Substitutions in a minibinder against a lipocalin-like protein

Our target was a lipocalin-like domain-containing protein from Alphaproteobacteria.

Target sequence: MPDENQPESPVIGTWKLQSYVREVIATGRRYNQFGDQPNGYLGYAPDGRMYAIFVRNDRVAPRDVVPTEEEGAQLIGTMLAYAGTYTLFDKKVIHHIDISWNEGWTGTDQTRFFELDGDTLTITTATYKSYLDGEEGRSILVWKKVR

Starting minibinder: MSKFDRAIDLLIRSARNGDEAAHAEYIALFPELSESERNQFGFVPFASPDPDKLVIVVEFLGSPVRVEMTADALREQLRASLAIDEAKRRERAQ

Predicted complex (target, then binder):
Amino acid sequence: MPDENQPESPVIGTWKLQSYVREVIATGRRYNQFGDQPNGYLGYAPDGRMYAIFVRNDRVAPRDVVPTEEEGAQLIGTMLAYAGTYTLFDKKVIHHIDISWNEGWTGTDQTRFFELDGDTLTITTATYKSYLDGEEGRSILVWKKVR
Amino acid sequence: MSKFDRAIDLLIRSARNGDEAAHAEYIALFPELSESERNQFGFVPFASPDPDKLVIVVEFLGSPVRVEMTADALREQLRASLAIDEAKRRERAQ
Repeated sequence: MPDENQPESPVIGTWKLQSYVREVIATGRRYNQFGDQPNGYLGYAPDGRMYAIFVRNDRVAPRDVVPTEEEGAQLIGTMLAYAGTYTLFDKKVIHHIDISWNEGWTGTDQTRFFELDGDTLTITTATYKSYLDGEEGRSILVWKKVR
Repeated sequence: MSKFDRAIDLLIRSARNGDEAAHAEYIALFPELSESERNQFGFVPFASPDPDKLVIVVEFLGSPVRVEMTADALREQLRASLAIDEAKRRERAQ
């Protein structure tokens, strides 16, 4: 639990996703990972809990109560949802994930780097070798404060 | 055949057959697509042990998520997703 005498970080609050891109390090080329106008929220609470839920804006509801195999694949492949606790540093935050839509993430710690500029929060991942093209890249997510 | 449909066909052919020429043609074609069209290609298909299916890898914050679907389902999904994206763009332009 955070020390009650520490000032609350301006990161605490609810943030609305504005964009989610992958950037290739060598070229600076950017790709929209969740299409144009992705939908999502990120919350950091004073009690030390966080959540992230975001989806592509082109999702289609299943045709019936029980989704087909293909509908299920499309739905799991167009969203990201997890929650946990967080440890906040000056320019980075560590997400200690304890629930996730992708069970491979449950129990992991994931580092995010961030910059605040007024009501705009920019979150960047560590670099990674992308499965999409084998190039080294990073994810850049831009958020706008809701409250 | 639109450039978008051709891009889908090239990518599927590359995945199923290891067709290096198809892959090279897809790479050359990709910058000619519109932004809405390019947005639909945030995945890599691979051959599946099931010959009727593809393994589709999407990447979230550097981590892969694997799903399986038929080539026809993938085509339908990509066309539907593009149509939704384009409709939303038209709404903003008004």

Nothing here was measured at the bench; every structure and every effect on binding was a model's prediction.

With our first substitution, F60H, installed, the design was predicted to be a far inferior binder. The phenylalanine, on the binder's second strand, had nestled among target F34, G77, T78, L80 and W101. The histidine mutant could not be placed reliably on the target, leaving no new contacts to explain the drop.

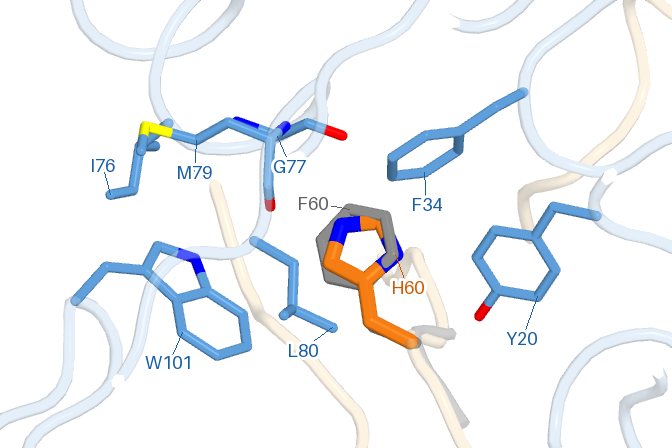
F60H near target F34, G77, L80 and W101, with the old side chain gray, the new one orange and target residues blue. Dashes in these pictures mark polar contacts in a single prediction; some don't hold up in repeat predictions, and the text doesn't count them.

Taken alone, S63T was predicted to bind about as tightly as the starting design. On the binder's third strand, threonine kept serine's contact with target W105 and added a hydrogen bond to it. That bond brought no evident gain, and serine stayed.

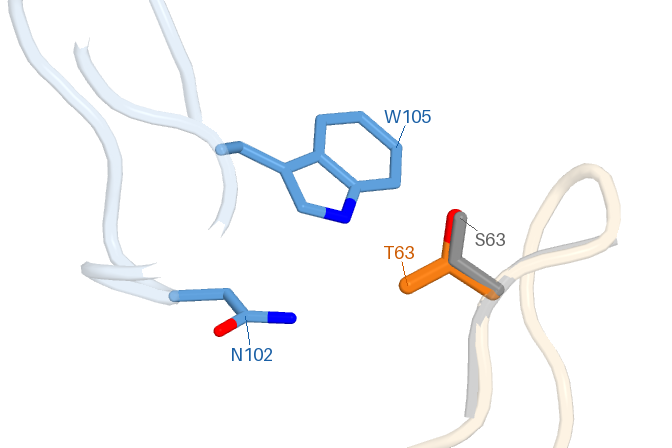
S63T beside target N102 and W105.

With F43Y, the modelled binder held the target far less firmly. This binder loop residue had only grazed target L132, yet adding a hydroxyl left the complex without a trustworthy arrangement. So faint a contact did not explain the loss.

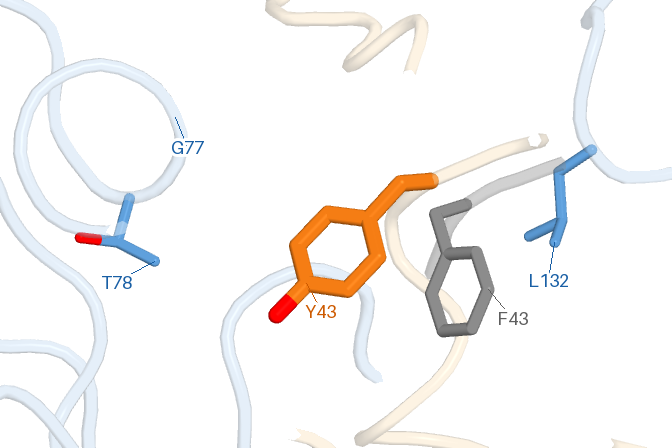
F43Y with target G77, T78 and L132.

With P64L included, the binder was expected to underperform the working design, still our starting sequence. On the third strand, leucine preserved proline's contact with target Y131 and gained a backbone hydrogen bond to target N102. Binder F46 and K88 picked up contacts, but binder V58 lost target G77. Perhaps proline's rigid ring had helped to seat the strands.

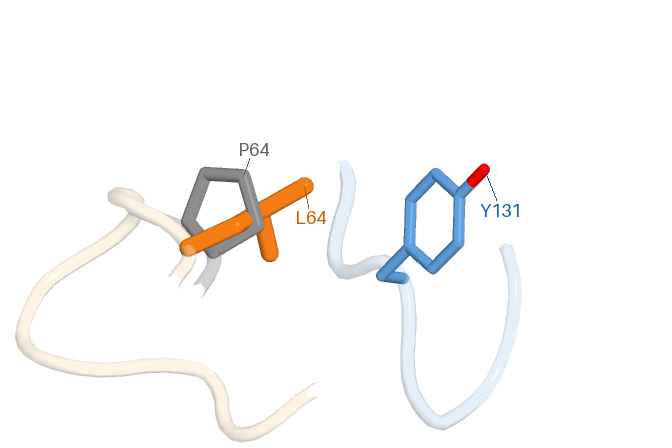
P64L beside target Y131.

The V67A mutant's predicted binding fell short of the working design's. Both side chains, on the binder's third strand, rested against target A73. The smaller alanine presumably covered that nonpolar spot less fully.

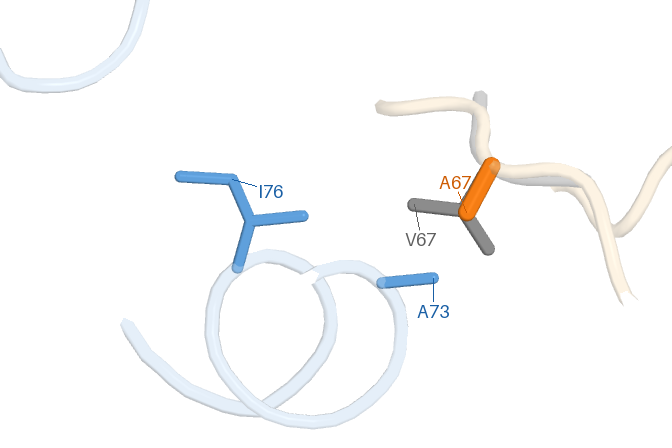
V67A with target A73 and I76.

Against the target, the D85A mutant performed better in the predictions than the working design. The aspartate, on the binder's fourth helix, had sat near target D36, so removing its negative charge probably relieved repulsion. Alanine itself hardly reached target D58. Binder Q40 and S81 gained hydrogen bonds to that residue and binder I84 met target V60, although binder R89 lost its packing against target D36. D85A was carried forward.

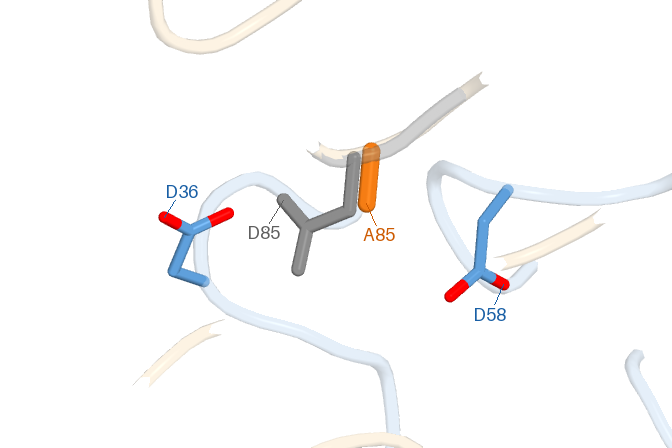
D85A near target D36 and D58.

Added to this new working design, E35K was predicted to leave binding about as tight. On the binder's third helix, glutamate had skimmed target N32, while lysine skimmed both N32 and D36. Apparently those contacts were too tenuous for the charge reversal to matter, and it was not kept.

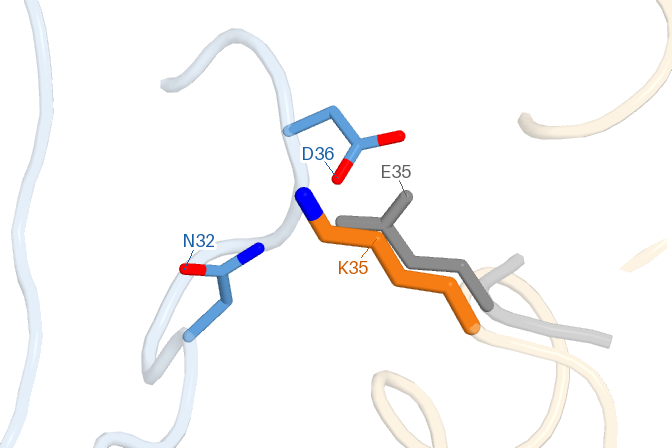
E35K near target N32 and D36.

With F60H, now on top of D85A, the modelled binder held the target more firmly. In this background, phenylalanine lay against target F34, G77 and W101. Histidine kept those neighbours, reached target L80 and hydrogen-bonded to the backbone of target G77 and M79. Its ring seemed to offer both a flat packing surface and partners for polar backbone groups.

The same substitution had fared far worse before D85A, perhaps because the binder then sat differently, though the contacts did not settle why. F60H joined the working design.

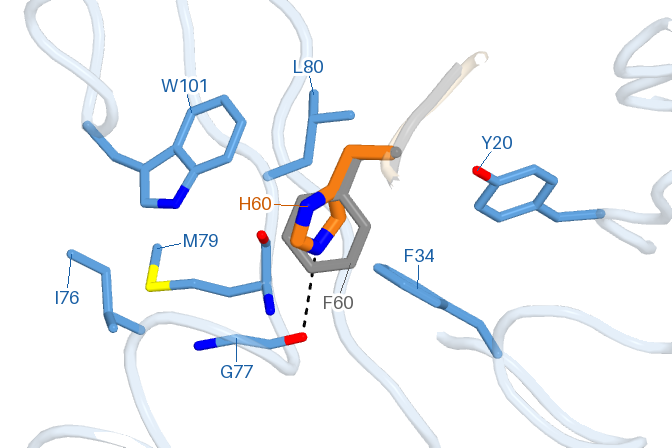
F60H among target F34, G77, M79, L80 and W101.

Once Q77E was installed, the prediction was for a far inferior binder. The glutamine, on the fourth helix, had leaned against target Q74, and the mutant had no dependable placement. A new negative charge may have been unwelcome on a helix facing the target's acidic D58 and E70.

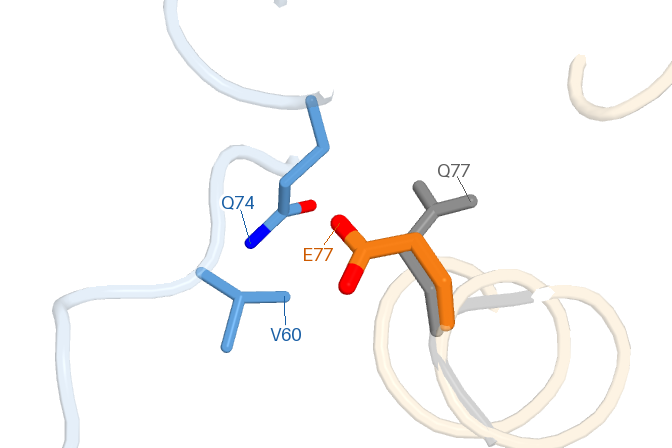
Q77E laid onto the earlier design's pose, with target V60 and Q74.

On its own, P64K was expected to make the working design bind far less tightly. Lysine gave up the contact with target Y131 and only brushed target N102. Binder M69 found target E70, but binder N39 lost its packing with target N32, and binder H60 lost both its packing with target G77 and its bond to target M79. As with leucine, replacing this proline seemed to disturb the wider interface.

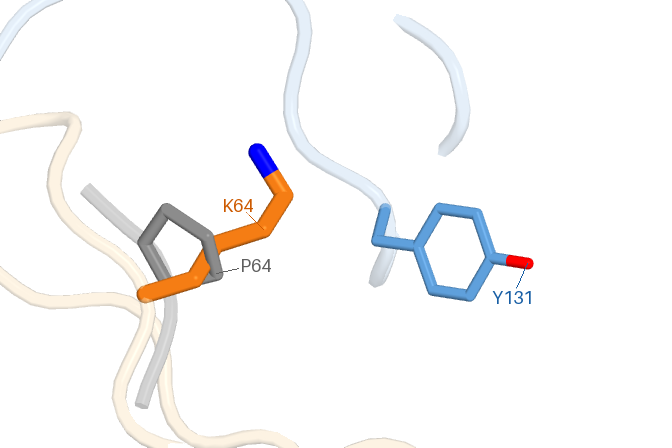
P64K beside target Y131.

With Q40I, the binder's computed hold on the target was much weaker. The glutamine, on the third helix, had hydrogen-bonded to target D58, whereas isoleucine merely lay against it. Binder E35 also lost its bond to target N32. A hydrocarbon side chain was probably a poor partner for this polar patch.

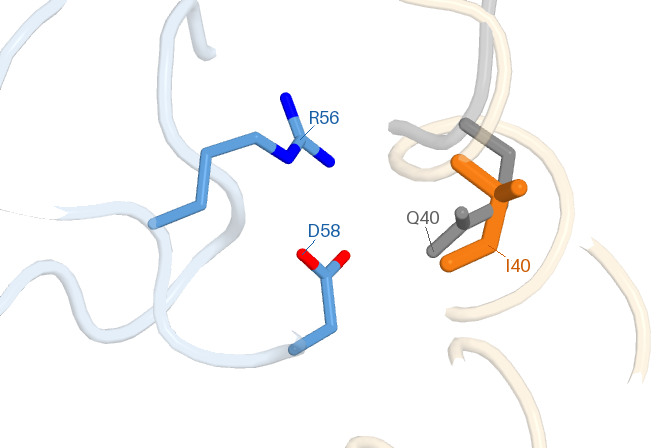
Q40I near target R56 and D58.

With S14A included, the binder was expected to track the working design closely. Neither serine nor alanine made lasting contact with the target from this site on the first helix, and the substitution was left behind.

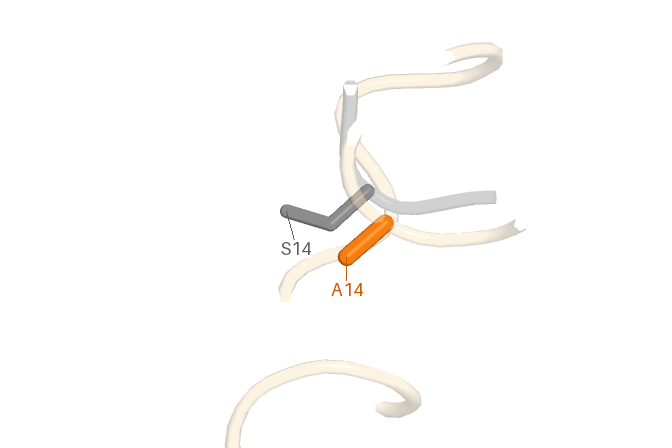
S14A, with no target residue close enough to be drawn.

The E68V mutant's predicted binding paralleled the working design's. Either side chain, on the binder's third strand, scarcely met target A73. Binder H60 lost its bond to the backbone of target M79, suggesting that this particular bond was dispensable. Glutamate stayed.

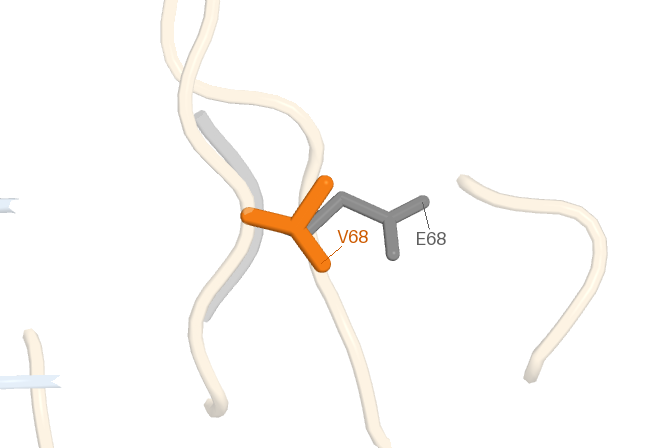
E68V, with no target residue within drawing range.

Against the target, the modelled F43L mutant performed far worse than the working design. Leucine, like phenylalanine, only grazed target L132, but binder H60 lost its packing against target G77. Since tyrosine had also fared badly, phenylalanine may have supported the shape of the binder's own loop.

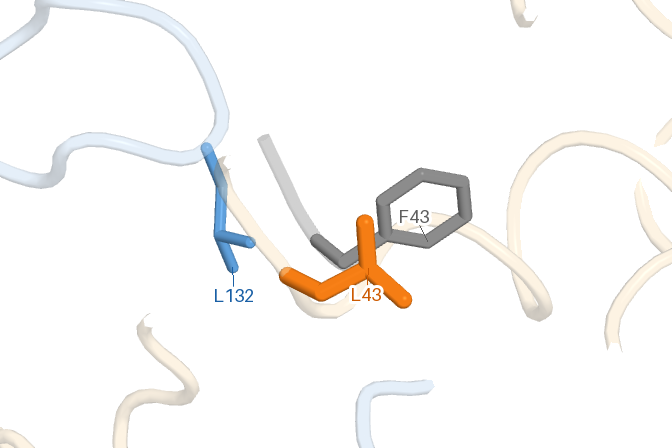
F43L beside target L132.

With H60K installed, the design was predicted to be a far inferior binder. Histidine had fitted among target F34, G77, L80 and W101 while bonding to the target's backbone; lysine yielded no credible complex. A flexible, charged chain was probably ill suited to this largely nonpolar pocket.

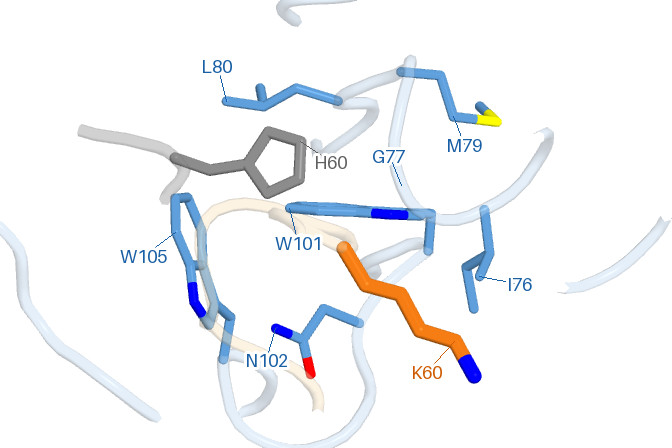
H60K laid onto the earlier design's pose, with target G77, M79, L80 and W101.

Taken alone, I84R was predicted to bind far less tightly than the working design. The isoleucine, on the binder's fourth helix, had sat against target D58 and V60. Although arginine can pair with aspartate, the mutant's position on the target was unresolved. Compact, nonpolar packing may have mattered more here.

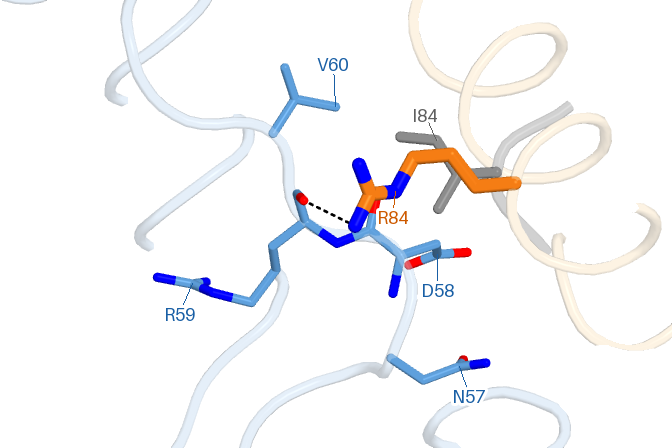
I84R near target N57, D58, R59 and V60.

So the best design overall carried D85A and F60H, and its predicted binding was far better than that of our starting point.

Final minibinder: MSKFDRAIDLLIRSARNGDEAAHAEYIALFPELSESERNQFGFVPFASPDPDKLVIVVEHLGSPVRVEMTADALREQLRASLAIAEAKRRERAQ

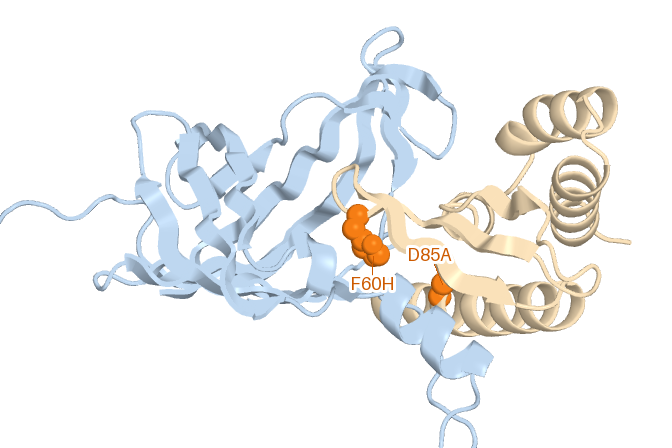
The final complex, with the target pale blue, the binder pale orange and the side chains changed by F60H and D85A as orange spheres.

What, then, did this target want from a binder? The predictions favored a ring at binder position 60, among target F34, G77, L80 and W101. Histidine, with its bonds to the target's backbone, did best, but only once neutral alanine had replaced the binder's acidic D85 near target D36. Alongside it, binder E59 bonded to target S130 and Y131, and binder L61 lay among target Y20, L80, W105 and L141, though neither was varied.

Around that centre, the predictions favored a binder with rigid proline at 64, nonpolar valine at 67 and isoleucine at 84, hydrogen-bonding glutamine at 40, uncharged glutamine at 77, and phenylalanine at 43 despite its slight contact. They argued against lysine at 60 or 64, arginine at 84, acids at 77 or 85 and a nonpolar replacement at 40, and against judging a substitution from a single background.